Designing a nanobody against an Arthrobacter primase-associated domain

A binder at this site faces a surface of mixed chemistry: small and branched nonpolar side chains on a helix, bordered by exposed backbone, an acidic glutamate and basic arginines. Covering nonpolar surface releases water favorably, but burying a polar group is costly unless it finds a partner. The problem is to match both shape and polarity at each position.

The target is a DNA primase/nucleoside triphosphatase C-terminal domain-containing protein from Arthrobacter sp. ISL-30, possibly just one domain of it. The binder is a 114-residue nanobody. All structures and binding outcomes here come from computational prediction, and none from measurement.

Target sequence: MSQSRFRKFLADCIEKDGDPSVGLTPDELYGVYTSWCLIQRLEPESAKAFWAGMRANGIGPHQVNHRIVCPTLRMRGPAAADYILASQPDLI

Starting nanobody: QVQLQESGGGLVQAGGSLRLSCAASGSLTSNDVAGWYRQAPGKQREFVAISKKGFEYSAGSVKGRFTISRDNAKNTVYLQMNSLEPEDTAVYYCNVRKDGREYWGQGTQVTVSA

This is the structural model for those sequences.
């Protein structure tokens, strides 16, 4: 079920940080999700479906200091590392 | 423009520890990606550790032994290397990605003797 998949993604890849300056952009959060799907050998949900699932988990983009971020979230785990490494212009 | 200078490499016996430092000439923020890579003779450069927005991660081959950290106020990235093995012998490079550009240091030699 899509909700259990999104909960597992969040448990594996995302942690909260109480620092109000911490946050992930929508592209970062979706990017980590797609990397997590590759590791899990899953076909990623569309961005539309993903964001519906994020809203159901209380996660959404907010404007903070002229930037759009999902506040108080940090990356964690090997999928986040894969996302960061794969997004480099001159990757390994 | 960011210039990177590694230090702290050297010769160490197996089981020993080293701490590498990477001084950046420009300001680093939490949004910037900082990382460590290494290249042994005759091998391709390989990922060691990476840091972004409080996320810190080390490659499986060094997990539990090597830890990246950073002090953005000092514009410095660190690699703490514990339980060193001869297979860790390599040139270690600091890498920073900032504002869509990628920067590399000159590298520092780490040699681990049996």
């Amino acid at each position: 079920m899509s909700q259990s998949r999104f909960r597992k993604f969040l448990a594996d890849c995302i942690e909260k940080d109480g620092d109000p300056s911490v946050g992930l952009t929508p592209d970062e959060l979706y990017g980590v999700y797609t990397s997590w799907c590759l590791i899990q050998r899953l076909e990623p949900e569309s961005a539309k479906a993903f964001w519906a699932g994020m809203r159901a988990n209380g996660i959404g983009p907010h404007q903070v200091n002229h930037r759009i971020v999902c506040p108080t979230l940090r990356m964690r785990g090997p999928a986040a590392a894969d996302y960061i490494l794969a997004s480099q212009p001159d990757l390994i | 423009q960011v210039q990177l200078q590694e230090s702290g490499g050297g010769l160490v016996q197996a089981g020993g520890s080293l701490r590498l430092s990477c001084a950046a000439s420009g300001s680093l923020t939490s949004n910037d990606v900082a990382g460590w890579y290494r290249q042994a003779p005759g091998k391709q450069r390989e990922f060691v550790a990476i840091s972004k927005k409080g996320f810190e991660y080390s490659a499986g081959s060094v997990k539990g032994r090597f830890t990246i950290s950073r002090d953005n106020a000092k514009n410095t990235v660190y690699l703490q290397m514990n339980s060193l093995e001869p297979e860790d012998t390599a040139v270690y490079y600091c890498n920073v990605r900032k504002d869509g550009r990628e920067y590399w240091g000159q590298g520092t030699q780490v040699t681990v003797s049996a």

Numbering is sequential along each chain and follows no antibody scheme. At the start, the nanobody's CDR2 loop supplies much of the contact: Ile50, Phe55 and Tyr57 lie against the target's 78–85 helix, while Lys52 and Lys53 form salt bridges with target Glu28. Arg97 in CDR3 reaches the end of that helix. Mutations always refer to the binder, and each mutant is built on and compared with the running best, initially the starting design.

1. The mutant Y57L, N95G, R97I is predicted to be severely damaging, and it has no reliable docked structure. Beforehand, binder Tyr57 covers target Gly77, Pro78 and Ala81, Asn95 grazes Gln88, and Arg97 lies against Ile84 and Gln88 while hydrogen-bonding to the Ile84 backbone. An aromatic ring and a hydrogen-bond donor disappear together, so the blame cannot be assigned.

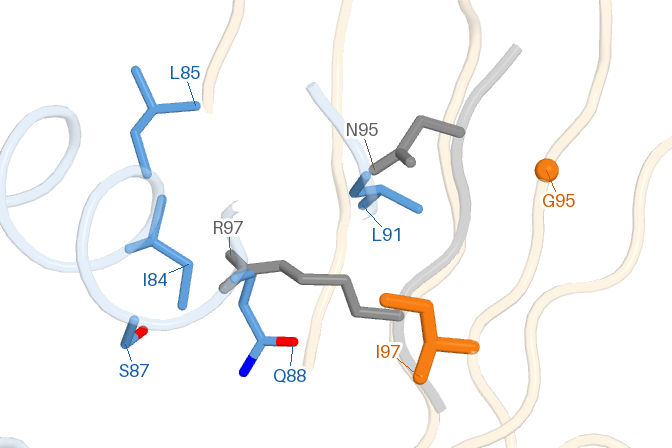
R97I and N95G near target Ile84, Leu85 and Gln88, with old side chains gray, new ones orange and target residues blue. These views use one predicted model apiece and draw its polar contacts as dashes; some don't hold up in repeat predictions, and the text doesn't count them.

2. With F55Q, predicted binding is far weaker. Binder Phe55 in CDR2 nestles among target Met75, Arg76, Gly77, Ala80, Ala81 and Ile84, whereas the glutamine mutant cannot be placed with confidence. A polar amide probably pays too much to shed its water in this largely nonpolar pocket.

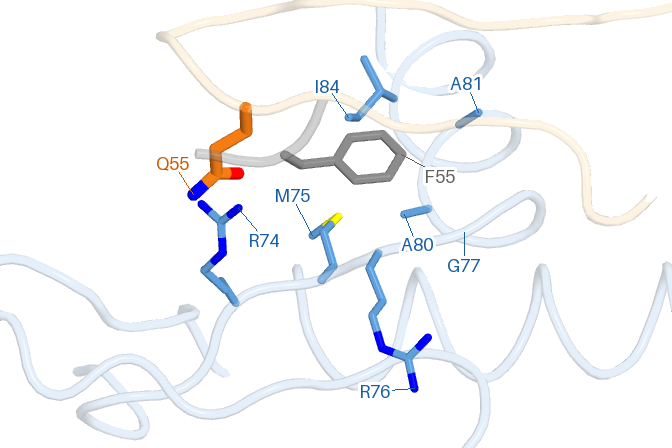
F55Q among target Met75, Arg76, Gly77, Ala80, Ala81 and Ile84.

3. Y57L alone underperforms badly in silico. No dependable binding arrangement remains once binder Tyr57 no longer covers target Gly77, Pro78 and Ala81. This mutation is thus enough to produce a failure like that of mutant 1. Flat rings stack well on proline and glycine, which branched leucine presumably cannot imitate.

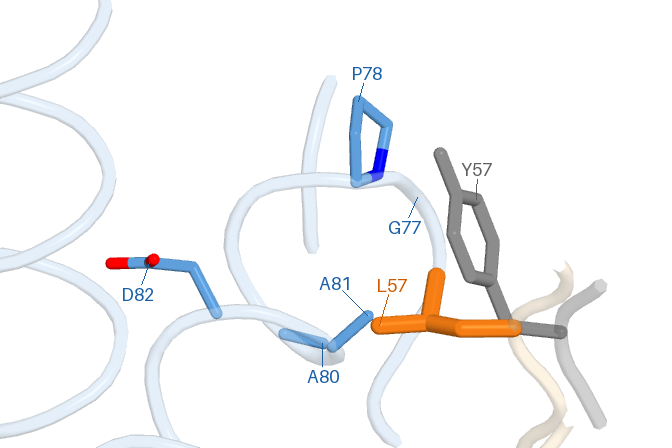
Y57L, superimposed on the earlier design's pose, beside target Gly77, Pro78 and Ala81.

4. F55L is predicted to be tolerated, with little change either way. Binder Leu55 keeps the contacts with target Met75, Arg76, Ala80 and Ile84 but gives up Gly77 and Ala81. Set beside glutamine, it suggests that nonpolar bulk matters more here than aromaticity itself. The starting design remains the running best.

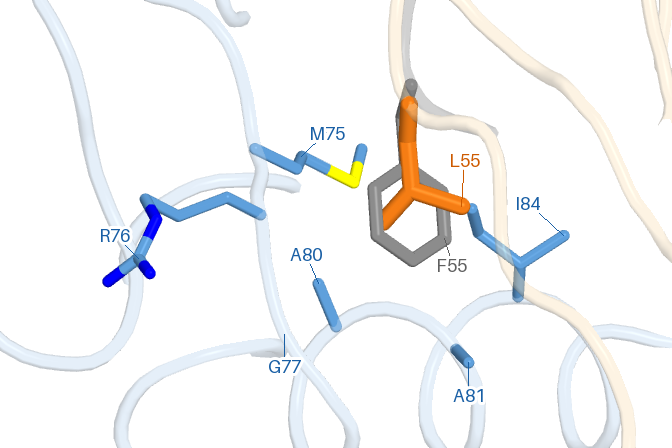
F55L beside target Met75, Arg76, Ala80 and Ile84.

5. Y57I is predicted to diminish binding sharply. As with leucine, the packing of binder Tyr57 on target Gly77, Pro78 and Ala81 gives way to an unresolved complex. Hydrophobicity alone seems insufficient here, although these mutants cannot separate the value of the ring from that of its hydroxyl.

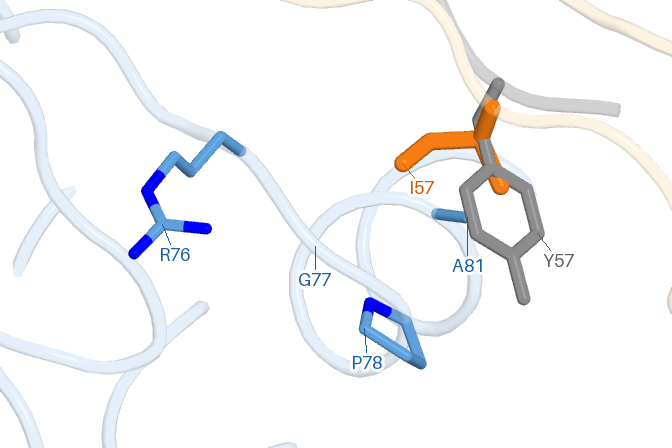
Y57I near target Gly77, Pro78 and Ala81.

6. R97Y is predicted to weaken binding. Binder Tyr97 rests on target Gln88 and Pro89, but lacks arginine's packing on Ile84 and its hydrogen bond to that backbone. A flexible, positively charged side chain may suit the carbonyls at a helix end better than a rigid ring does.

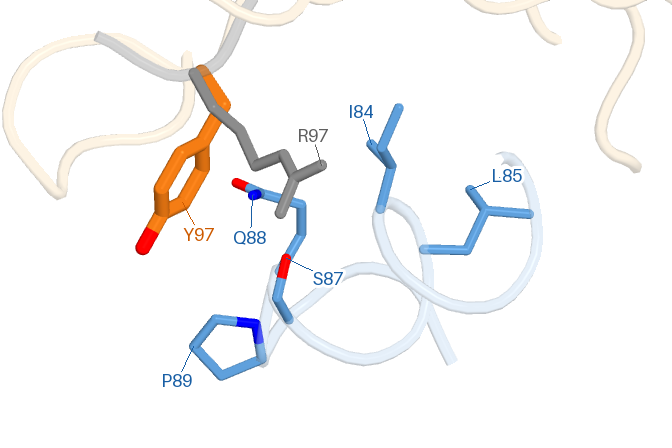
R97Y near target Ile84, Gln88 and Pro89.

7. F55Y is predicted to boost binding. Binder Tyr55 preserves all of phenylalanine's packing and adds hydrogen bonds to the backbone of target Gly77 and Ala81. The likely lesson is that a pocket can reward a polar tip when a nonpolar ring delivers it to suitable partners. This mutant becomes the running best.

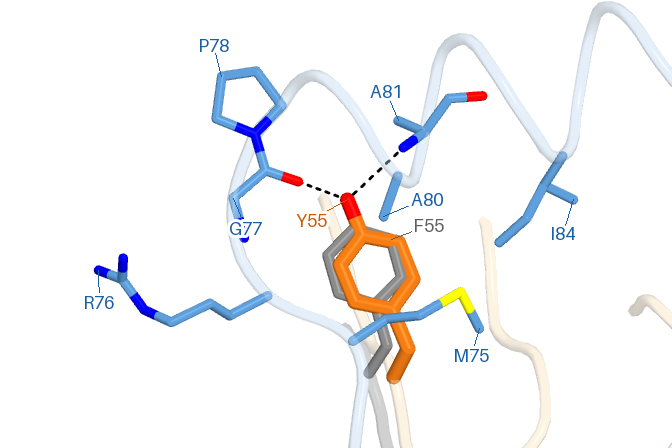
F55Y among target Met75, Gly77, Ala80, Ala81 and Ile84.

8. Y55M underperforms the running best in silico. Binder Met55 still touches target Met75, Ala80, Ala81 and Ile84, but loses Arg76, Gly77 and the backbone hydrogen bonds. Nearby, binder Lys53 stops packing against target Glu28. Methionine appears to supply nonpolar contact without the anchoring that tyrosine offers.

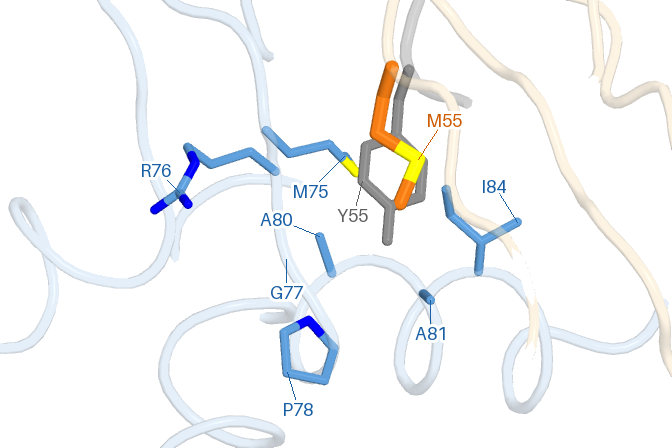
Y55M among target Met75, Ala80, Ala81 and Ile84.

9. For K52Y, Y55P, Y57N, predicted binding is much weaker, and no credible complex emerges. The mutations remove binder Lys52's salt bridge to target Glu28 along with both tyrosine rings on the helix. Proline also constrains the loop backbone. The earlier sensitivity of positions 55 and 57 makes them plausible culprits, leaving K52Y itself unjudged.

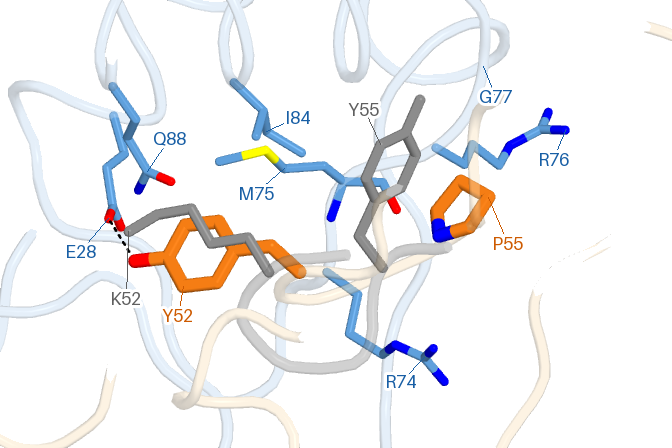
Y55P and K52Y with target Glu28, Met75, Arg76 and Ile84.

10. Y55H is predicted to be highly damaging. The mutant has no well-defined position on the target, so nothing visibly replaces binder Tyr55's packing and its bonds to the target Gly77 and Ala81 backbone. Histidine is aromatic, but shorter and more polar. Like glutamine, it probably puts polar atoms where the pocket prefers carbon.

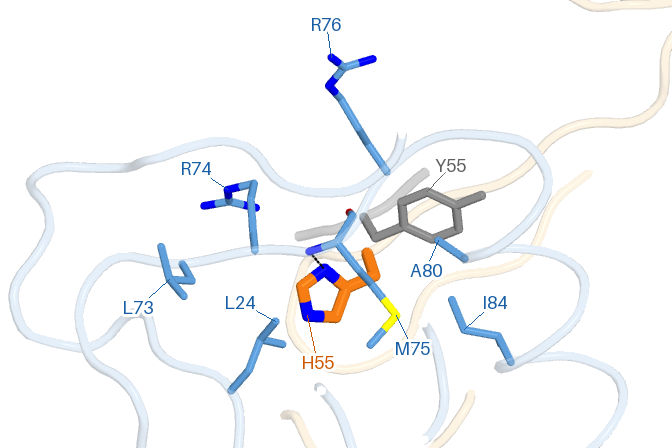
Y55H near target Met75, Arg76, Ala80 and Ile84.

11. Together, Y57K, R97K and G100L are predicted to weaken binding greatly, leaving the docking uncertain. In the running best, binder Arg97 hydrogen-bonds to target Gln88 and packs on Gln88 and Pro89, while Gly100 in CDR3 only brushes Pro89 and Asp90. Losing binder Tyr57 from the Pro78 patch could account for the result, so little can be concluded about the CDR3 mutations.

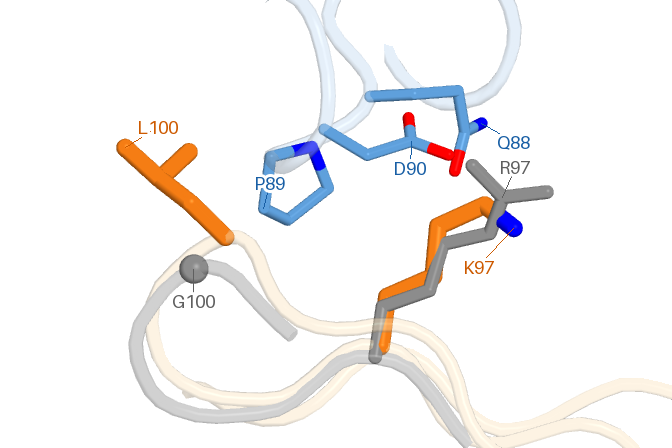
R97K and G100L, superimposed on the earlier design's pose, near target Gln88, Pro89 and Asp90.

12. The combination K52F, K53S, Y55F falls far below the running best in silico, with no trustworthy bound model. Both binder lysines that pair with target Glu28 are gone, including Lys53, which also bonds to the Gly23 backbone. Position 55 loses its hydroxyl too. Since Phe55 supports a complex in the starting design, suspicion falls on leaving Glu28 without a charged partner, though that is not isolated.

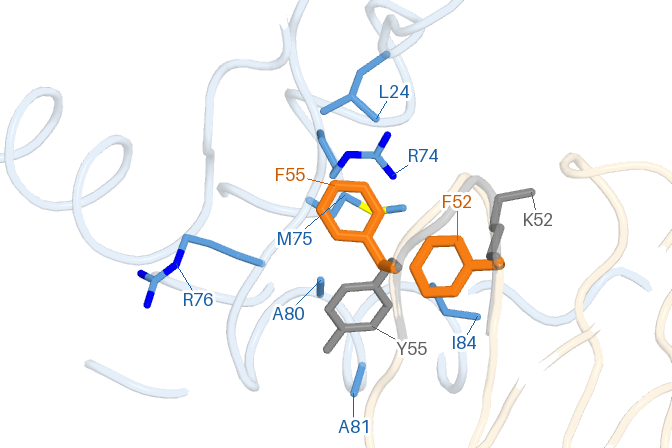
Y55F and K52F, superimposed on the earlier design's pose, near target Met75, Ala80 and Ile84.

13. K52Y, G54F, R97K is predicted to be advantageous. Binder Tyr52 trades a salt bridge to target Glu28 for a hydrogen bond and still packs on Ile84. Where binder Gly54 scarcely met the target, Phe54 lies on Ser21 and Val22, with a backbone hydrogen bond to Arg74. Binder Lys97 keeps only packing on target Gln88, which binder Val33 now also touches. There are further costs: binder Lys53 loses its bond to target Gly23 and its packing on Glu28, and binder Tyr55 no longer packs on Gly77. Added CDR2 surface may outweigh these, but no single mutation can be credited. All three enter the running best, including two previously seen in poor combinations.

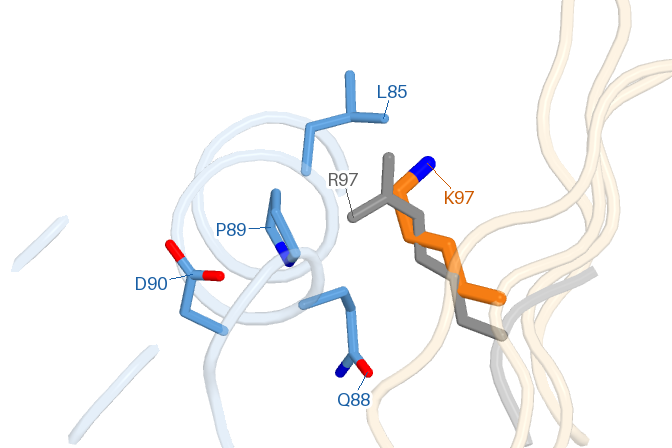
R97K near target Leu85, Gln88, Pro89 and Asp90.

14. G100H is predicted to be tolerated, with no clear gain. Binder Gly100 lies at the fringe of target Pro89, Leu91 and Ile92, whereas His100 packs on Leu91 and forms a backbone-to-backbone hydrogen bond with it. The new contacts do not explain the flat result, though the target's tail may be too mobile to reward them. Gly100 stays.

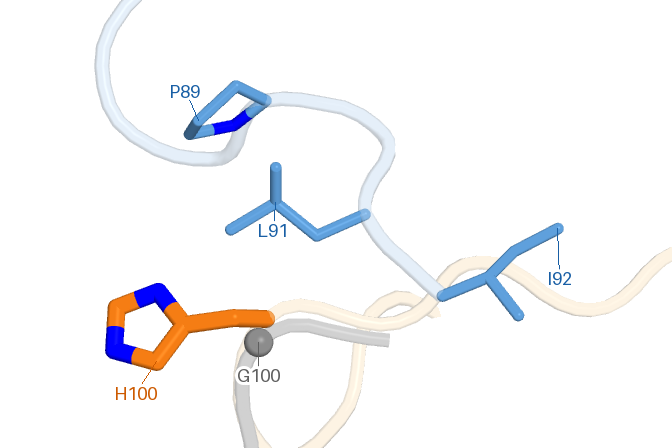
G100H beside target Pro89, Leu91 and Ile92.

15. Predicted binding is weaker with Y52M. Binder Met52 maintains packing on target Ile84 but has no hydrogen bond to Glu28. Binder Lys53 regains its bond to the target Gly23 backbone, while binder Val33 loses Gln88. Position 52 seems to need both a nonpolar body and a donor at its tip, a description that fits lysine and tyrosine. Tyr52 is retained.

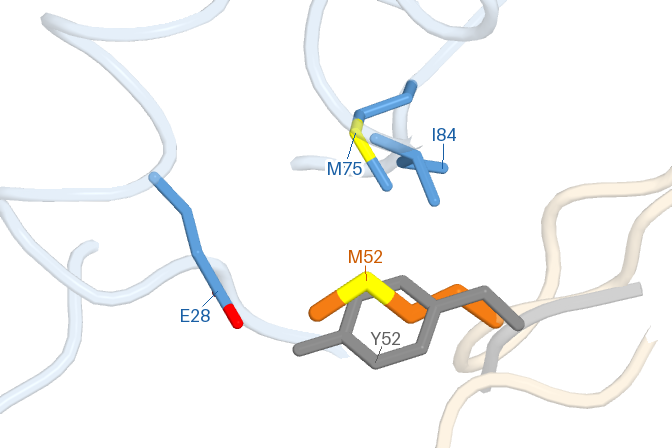
Y52M with target Glu28, Met75 and Ile84.

16. A34V, I50L, F54E is predicted to strengthen binding. Binder residue 34 in CDR1 makes no lasting target contact before or after. Binder Leu50 adds target Ala81 to the Ile84 and Leu85 that isoleucine covers, and binder Tyr52 gains Met75. Binder Glu54 gives up target Ser21, keeps Val22 and the backbone bond to Arg74, and now packs on Arg74 too. Its negative charge may suit that arginine, although no salt bridge appears. The contributions cannot be separated, and all three mutations are carried forward.

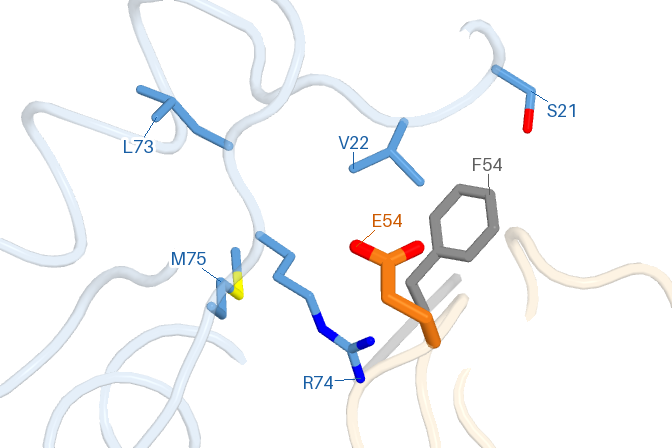
F54E beside target Ser21, Val22 and Arg74.

Mutant 16 is the best design overall, differing from the start by A34V, I50L, K52Y, G54E, F55Y and R97K. Its predicted binding is far stronger than the starting design's, although confidence in the modelled interface is only moderate.

Final nanobody: QVQLQESGGGLVQAGGSLRLSCAASGSLTSNDVVGWYRQAPGKQREFVALSYKEYEYSAGSVKGRFTISRDNAKNTVYLQMNSLEPEDTAVYYCNVKKDGREYWGQGTQVTVSA

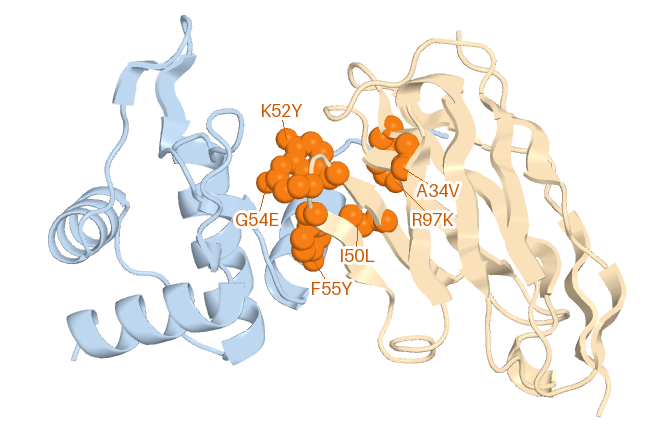
The whole final complex, with the target pale blue, the binder pale orange and side chains that differ from the start as orange spheres.

The predictions favor a binder whose CDR2 grips the target's 78–85 helix. Binder position 55 prefers tyrosine, filling the pocket between target Met75 and Ile84 while bonding to the backbone; phenylalanine and leucine serve less well. Binder position 57 favors tyrosine over target Gly77, Pro78 and Ala81. Target Glu28 appears to want partners, supplied by a donor such as tyrosine at binder position 52 and by Lys53. With less certainty, because they arrive in combinations, the predictions also support leucine at binder position 50 against the helix, glutamate at 54 beside target Arg74, and lysine at 97 beside target Gln88.

The choices to avoid in the binder are glutamine or histidine at 55, methionine in place of Tyr52 or Tyr55, branched aliphatic residues at 57, tyrosine at 97, and probably the loss of both lysine contacts to target Glu28 at once. Extra contact from position 100 to the target's tail brings no clear predicted benefit.